# Fitting a two-helix minibinder to LptE

The surface covered by this binder lay across a β-sheet, an adjoining helix and a nearby loop of LptE, a lipopolysaccharide export lipoprotein from Alphaproteobacteria. The binder had 64 residues arranged in two helices.

Target sequence: MWSSDRRTLLAGLAALPLAACGFTPVYAPDGPGTAMRGRVAYRAPDTPEGFRLRAQLENRLGRVEQGDYLLTVRLDITEDALAISSAQDVNRYNVLGRADWTLTRPGGDTPVARGSVDTFTAYSASGTTVATRQAQGAARDRLAIALADLIVTELILAAP

Starting binder: IRLILYQLRQNSRQFREFLRQRRERREQQGGQPPPEQEEEDERREEQFQEMNQQLHALAQALAA

The two are predicted to dock like this:
């Protein structure tokens, strides 16, 4: 199972430049993203991360009060603490997020599409308590934005 | 762009598995890991984080 991480990572990275020459822009007027723009209402958790995720979704796909679709998102954000027991040492925290999304039509509970995305980031716990809380907030904001961007991309790929 | 999403999912899956395995090793060792193992674990964490950031940046560049 464990091949050299360098070889596996390098092979994956080398393939990406060649793919860029053949891609279709998502923002094209007739692209899948355009078909959904301005037609989606959103429901997300009433948390700082939920508000940030919703704001990013609205930036990407537009906002309506009553749309052709309702996008509902559930968030699960956890932190993985590293070396906290070393009190005097600099610590890092991994922040992991998962978003489960469901696209429905108004009045219907049967999903038109559904999926899940996950990603992660990190912040440093070095410095004062105030600095650490600010770093944590920034990391959770970055995570919410990244999850929203992944949801948009999956919606674009799933649109007929 | 589908290849980039696949790589993001694989990197995220591998990262979560790495964290699980690290936690199990530390429990087996009684919470006192060898210094060389700690250095290797930190290096691998940085590699996962760096790859994740690069893939997200690439996905954003291609979507622009």
């Amino acid at each position: 199972m464990w091949s050299s991480d360098r070889r596996t990572l390098l092979a994956g990275l080398a393939a990406l430049p060649l793919a860029a020459c053949g891609f279709t822009p998502v923002y094209a007027p007739d692209g899948p993203g355009t078909a959904m723009r301005g037609r989606v209402a959103y429901r997300a958790p009433d948390t700082p991360e939920g508000f940030r995720l919703r704001a990013q979704l609205e930036n990407r796909l537009g906002r309506v009060e009553q749309g052709d679709y309702l996008l509902t998102v559930r968030l699960d954000i956890t932190e993985d603490a590293l070396a906290i027991s070393s009190a005097q040492d600099v610590n890092r925290y991994n922040v992991l997020g998962r978003a489960d999304w469901t696209l429905t039509r108004p009045g219907g509970d049967t999903p038109v599409a559904r999926g899940s995305v996950d990603t992660f980031t990190a912040y440093s716990a070095s410095g004062t308590t105030v600095a650490t809380r600010q770093a944590q907030g920034a990391a959770r904001d970055r995570l919410a934005i990244a999850l929203a961007d992944l949801i948009v991309t999956e919606l674009i790929l799933a649109a007929p | 762009i589908r290849l980039i999403l696949y790589q993001l999912r694989q990197n995220s899956r591998q990262f979560r598995e790495f964290l699980r395995q690290r936690r199990e090793r530390r429990e087996q060792q009684g919470g006192q890991p060898p210094p060389e193992q700690e250095e290797e674990d930190e290096r691998r964490e940085e590699q996962f984080q760096e790859m994740n950031q690069q893939l997200h940046a690439l996905a954003q560049a291609l979507a622009a």

Every structure and outcome here came from computation, and none was measured in an assay. Each mutant was built from the best design so far and compared with it.

## 1. Q47E

With Q47E, the modelled interface was essentially unchanged. Neither glutamine nor glutamate at this site on the binder's second helix touched the target steadily. Binder Arg16 and Arg23 gained salt bridges elsewhere without a net benefit, and the starting design stayed.

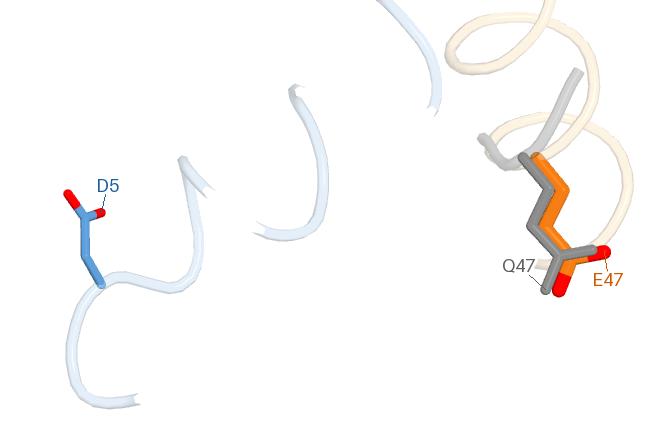
Q47E near target Asp5, with the old side chain gray, the new one orange and target residues blue, as in all close-ups. The close-ups each come from a single predicted structure, whose polar contacts are dashed; the text counts only contacts that most of the models share.

## 2. R16M

R16M made the modelled interface deteriorate. Arg16, on the binder's first helix, had rested on target Leu96 and hydrogen-bonded to the Gly97 backbone. Methionine touched only Asp118, whose charge it could not complement. The site probably favored a long, positively charged hydrogen-bond donor, and arginine was retained.

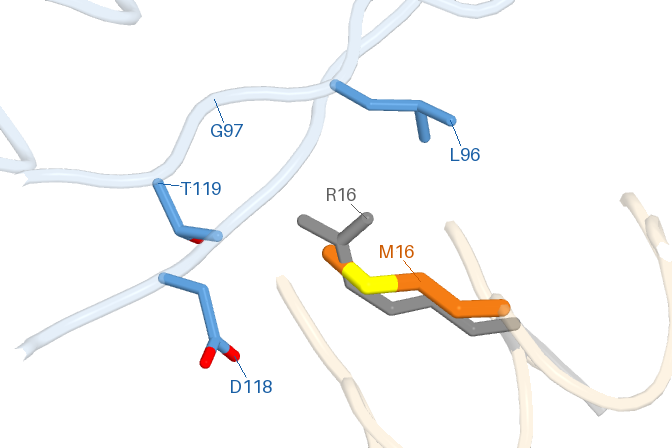
R16M with target Leu96, Gly97, Asp118 and Thr119.

## 3. N52F

The modelled interface deteriorated sharply with N52F, which was discarded. Binder Asn52, on the second helix, had hydrogen-bonded to target Thr119 and the Phe120 backbone while lying against Phe120. Phenylalanine merely leaned on Thr119, and binder Ser12 and Gln49 also lost hydrogen bonds. A bulky ring apparently could not replace an amide fitted to the strand's polar groups.

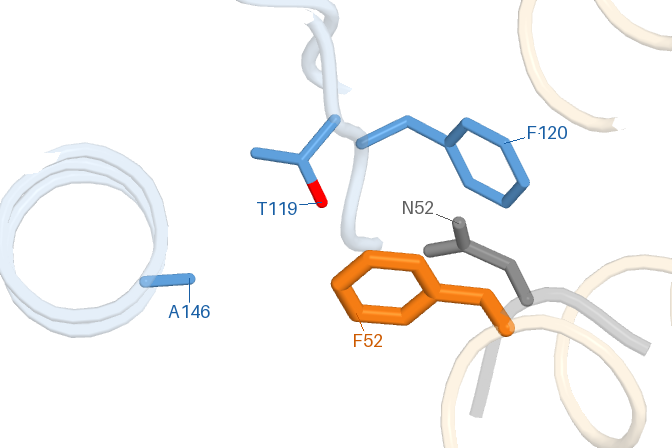
N52F with target Thr119, Phe120 and Ala146.

## 4. S12T

S12T improved the modelled interface and became the best design so far. Serine on the first helix had hydrogen-bonded to target Asp118 and touched Phe120. Threonine lost that bond but nestled against Asp118, Thr119 and Phe120, suggesting that its extra methyl group filled space over the strand. Binder Arg16 also exchanged its Gly97 bond for a salt bridge with Asp118.

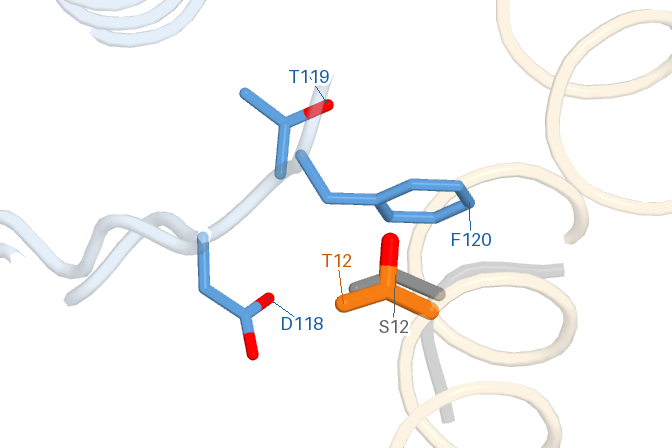
S12T with target Asp118, Thr119 and Phe120.

## 5. F15H

F15H left the modelled interface about level and was not adopted. Phe15, on the binder's first helix, had covered target Asn94, Leu96 and Phe120. Histidine kept the Phe120 contact and hydrogen-bonded to Asn94, perhaps offsetting the lost packing against Leu96.

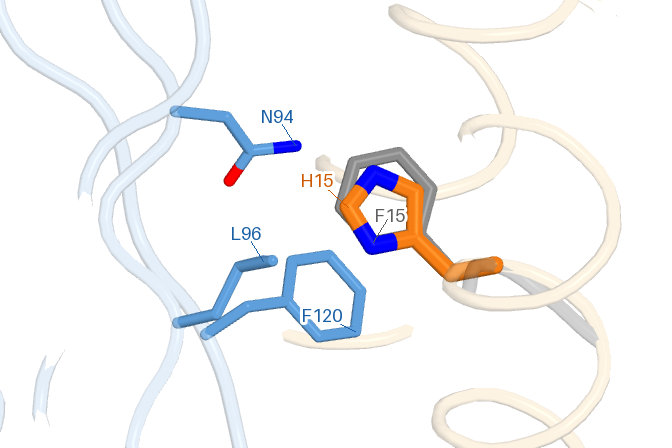
F15H with target Asn94, Leu96 and Phe120, the old binder laid onto the new pose.

## 6. R9W+F15Y+E42D+E45Q

Under R9W+F15Y+E42D+E45Q, the modelled interface deteriorated greatly, and the set was dropped. Binder Arg9 had formed a salt bridge with target Glu154, whereas tryptophan found no steady partner. Tyr15 preserved the ring's packing and added a hydrogen bond to Asn94, while binder positions 42 and 45 remained marginal. The missing salt bridge was a plausible cause, though R9W was never tested alone.

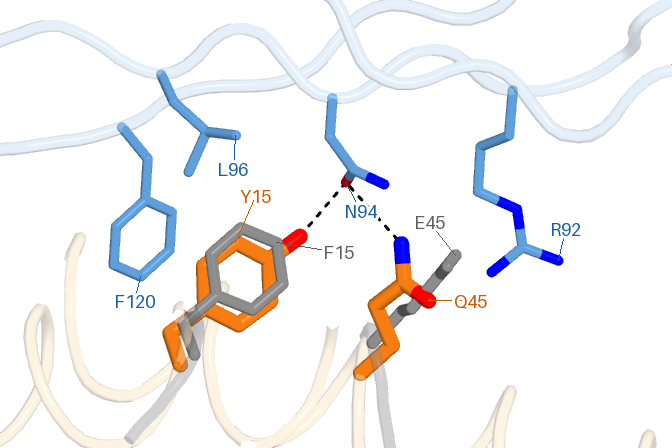
F15Y and E45Q with target Arg92, Asn94, Leu96 and Phe120.

## 7. R26Y+N52Y

R26Y+N52Y brought a severe deterioration of the modelled interface and was rejected. No reliable pose emerged. Binder Arg26 had only grazed the target loop at Leu82 and Ala83, but Asn52 had held two hydrogen bonds. Trouble from another ring at 52 would fit N52F, although the two replacements could not be separated.

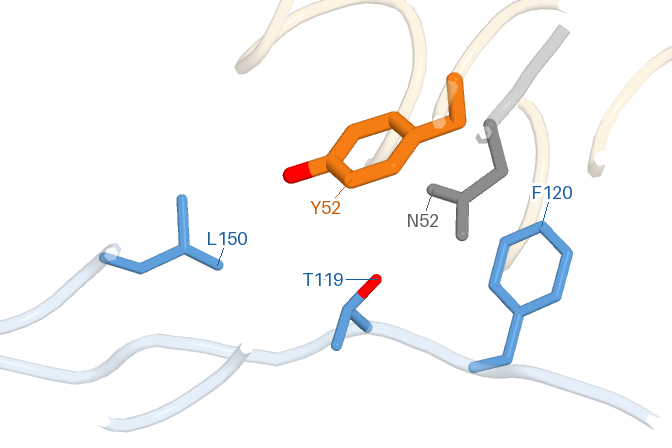
N52Y laid onto the earlier pose, with target Thr119, Phe120 and Leu150.

## 8. L5F+T12N+F48D+Q49D

The modelled interface deteriorated steeply with L5F+T12N+F48D+Q49D, which was set aside without a trustworthy pose. Binder Leu5 had touched target Thr153, and Thr12, Phe48 and Gln49 had all met Phe120. Two carboxylates beside that hydrophobic ring were probably unfavorable, but no single replacement could be blamed.

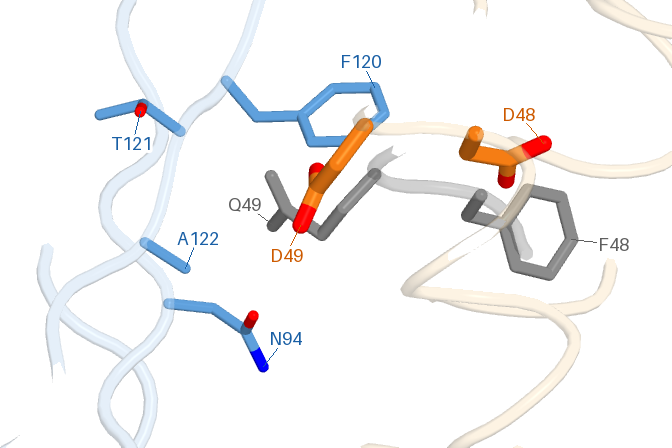
Q49D and F48D laid onto the earlier pose, with target Asn94, Phe120, Thr121 and Ala122.

## 9. F15P

F15P caused the modelled interface to deteriorate drastically, leaving no dependable pose, so phenylalanine stayed. Proline removed the aromatic ring that had covered target Asn94, Leu96 and Phe120, a feature histidine had preserved. Lacking a backbone NH, it may also have distorted the binder's first helix.

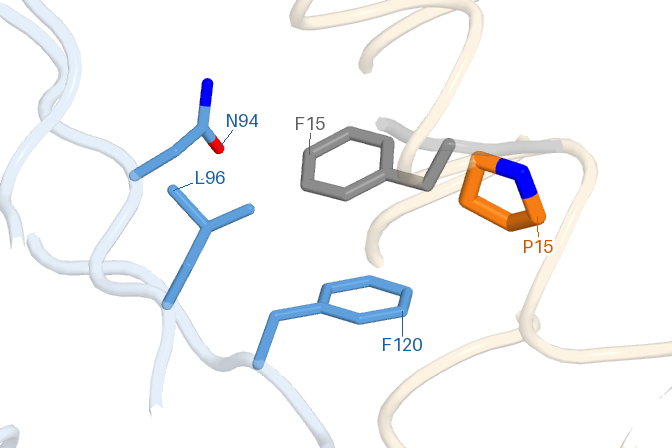
F15P laid onto the earlier pose, with target Asn94, Leu96 and Phe120.

## 10. H56N

With H56N, the modelled interface deteriorated markedly, and histidine was kept. On the second helix, it had hydrogen-bonded to target Thr119 and fitted against Thr119 and Leu150. Asparagine preserved the bond but lost the packing, suggesting that the ring's bridge between the target's strand and helix mattered.

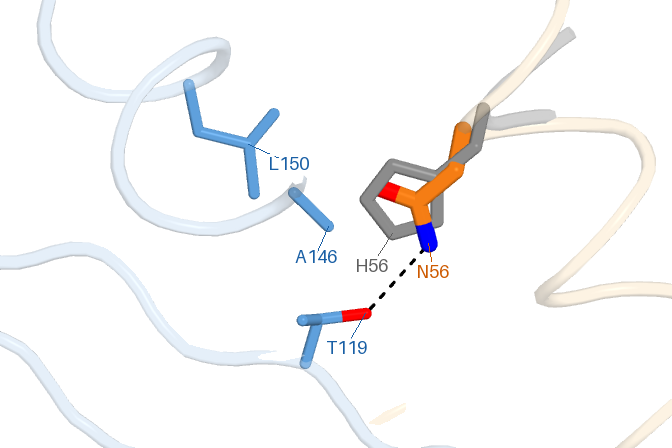
H56N with target Thr119, Ala146 and Leu150.

## 11. Q49H+A63T

Q49H+A63T improved the modelled interface, and both replacements were carried forward. Like glutamine, binder His49 hydrogen-bonded to target Asn94 and touched Phe120 and Thr121; it lost a bond to the Thr121 backbone but reached Ala122. Near the binder's C-terminus, Ala63 had lacked a steady partner, whereas threonine hydrogen-bonded to target Arg60 and met Thr153 and Ile156. Its hydroxyl and methyl groups seemed suited to that mixed patch, though either replacement might have supplied the gain.

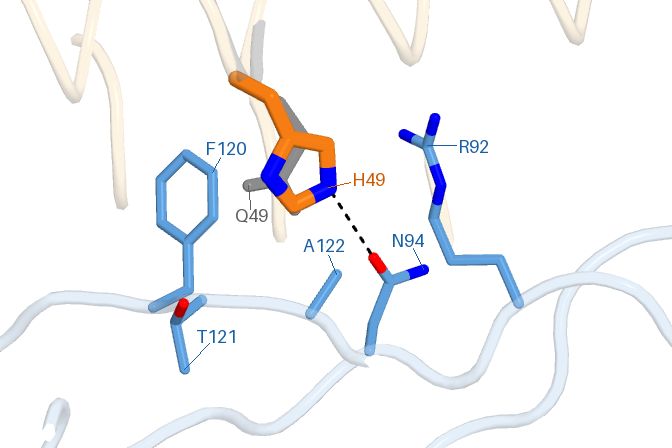
Q49H with target Arg92, Asn94, Phe120, Thr121 and Ala122.

## 12. E45Q+H49F

The modelled interface held roughly steady with E45Q+H49F, which was not kept. Binder Gln45 hydrogen-bonded to target Asn94 as glutamate had. Phe49 covered Phe120, Thr121 and Ala122 like histidine but could not bond to Asn94, suggesting that this bond was dispensable here.

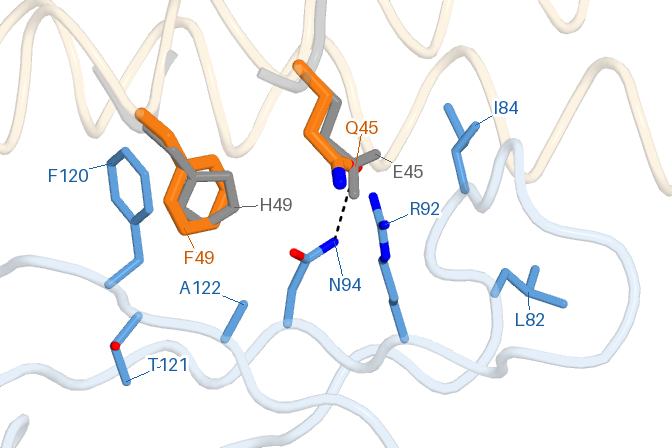
H49F and E45Q with target Leu82, Ile84, Arg92, Asn94, Phe120, Thr121 and Ala122.

## 13. R2Q

R2Q made little difference to the modelled interface, so arginine remained. Both side chains lay against target Leu157 from the start of the binder's first helix, a contact that apparently needed no positive charge.

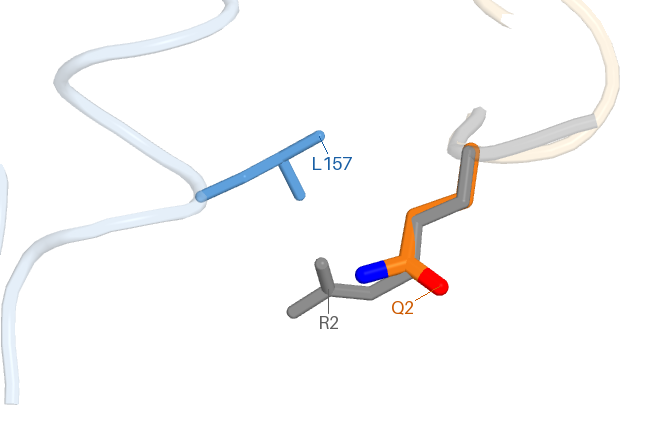
R2Q with target Leu157.

## 14. N52D

N52D made the modelled interface deteriorate severely and was discarded, with no credible pose. Aspartate nearly matches asparagine in size, but it carries a negative charge and lacks the amide's donor group. Bulk alone therefore could not explain this position's sensitivity; the hydrogen bonds to target Thr119 and the Phe120 backbone probably depended on the amide's chemistry.

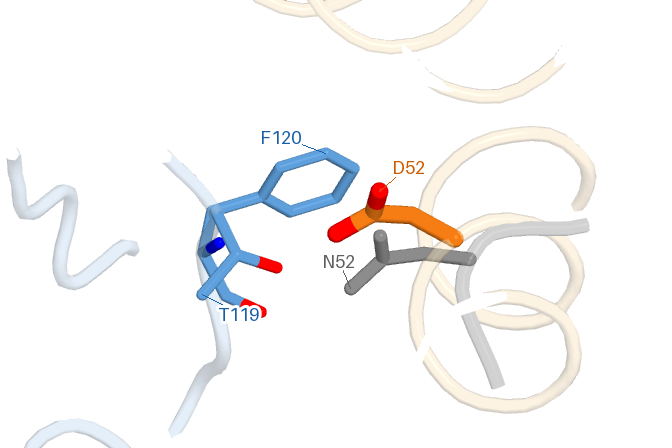
N52D laid onto the earlier pose, with target Thr119 and Phe120.

## 15. R2D+L8F+T12K+R26M

A large deterioration of the modelled interface followed R2D+L8F+T12K+R26M, which gave no reliable pose and was dropped. Binder Arg2, Leu8 and Arg26 had touched target Leu157, Leu150 (faintly) and Ala83, respectively. Lysine may have been too long for Thr12's snug place over target Asp118 to Phe120, but its effect was not isolated.

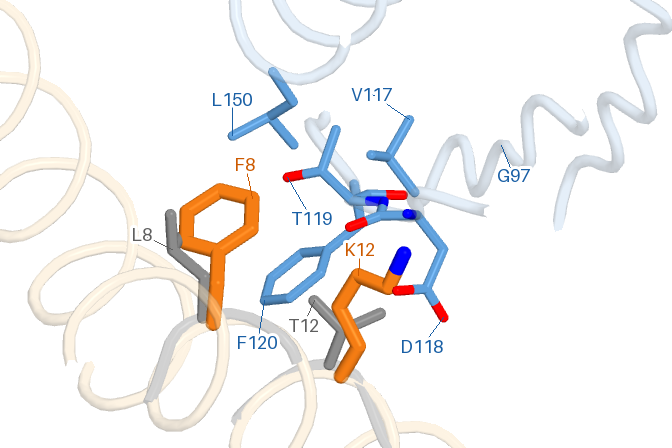
T12K and L8F laid onto the earlier pose, with target Gly97, Val117, Asp118, Thr119, Phe120 and Leu150.

## 16. R22V+Q47E+L58Q+Q60Y

The modelled interface improved with R22V+Q47E+L58Q+Q60Y, making this mutant the best design so far. Binder Val22 settled against target Leu82, which arginine had only brushed. Binder Tyr60 traded glutamine's hydrogen bond to target Asp149 for packing against Asp149 and Arg60. Binder Phe18 and Arg26 also engaged target Ile84, while positions 47 and 58 still made no steady contact. Added packing at both ends of the site may have helped, but the credit belonged to the set.

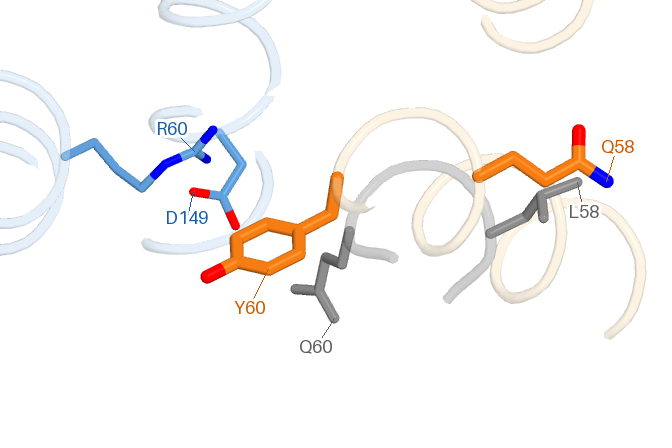
Q60Y and L58Q with target Arg60 and Asp149.

## 17. L19M+R26W+E42Q+N52R

L19M+R26W+E42Q+N52R led the modelled interface to deteriorate and was not adopted. Binder Met19 left target Leu96 for Asp80 and Ile84. Trp26 touched the loop but lost arginine's hydrogen bonds to the Ala83 and Ile84 backbone, and Gln42 bonded to the Ile84 backbone instead of Ser85. Arg52 kept the Phe120 backbone bond but lost the one to Thr119. Its donor groups may have partly substituted for asparagine's, although the individual effects were unresolved.

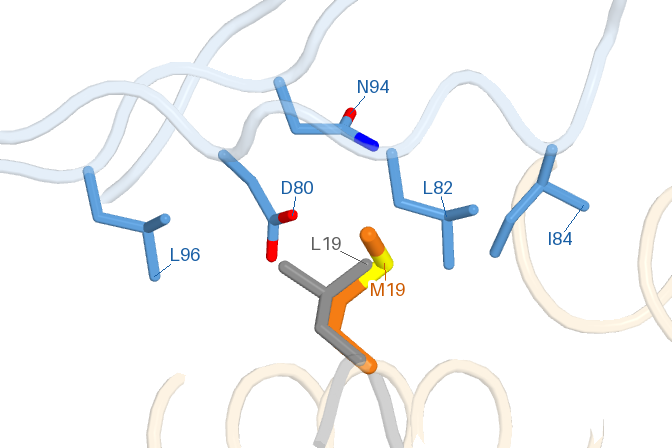
L19M with target Asp80, Leu82, Ile84, Asn94 and Leu96.

## The resulting design

Mutant 16 was the best overall, carrying S12T+R22V+Q47E+Q49H+L58Q+Q60Y+A63T. Its modelled interface was confidently predicted and greatly improved over the start.

Final binder: IRLILYQLRQNTRQFREFLRQVRERREQQGGQPPPEQEEEDERREEEFHEMNQQLHAQAYALTA

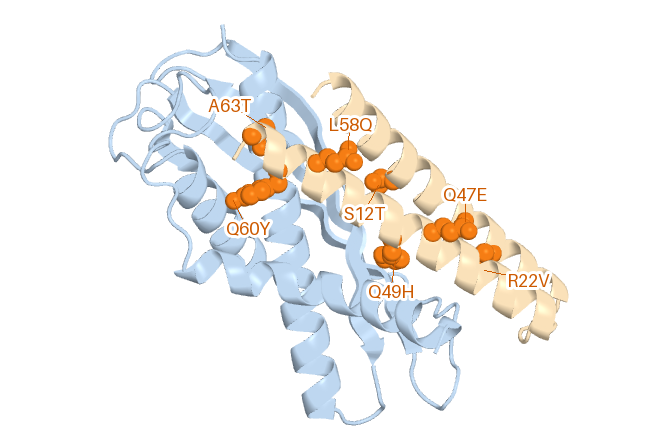
The final complex, with the target pale blue, the binder pale orange and side chains that differ from the start as orange spheres.

## What this target wanted

The predictions favored a close fit around target Asp118, Thr119 and Phe120. On the binder, that meant a compact threonine at 12, an aromatic ring at 15, asparagine's neutral amide at 52 and histidine at 56, reaching across to target Leu150. Arginine was preferred at 16, beside target Asp118, and Arg9's salt bridge to target Glu154 looked worth preserving.

With less certainty, because they arrived in groups, the predictions supported a ring at binder position 49, valine at 22 against the target loop, and Tyr60 and Thr63 against the target helices. Binder positions 2 and 47 tolerated the single replacements tried. The clearest things to avoid were a bulky ring or negative charge at 52, proline at 15, methionine at 16 and shrinking His56 to asparagine.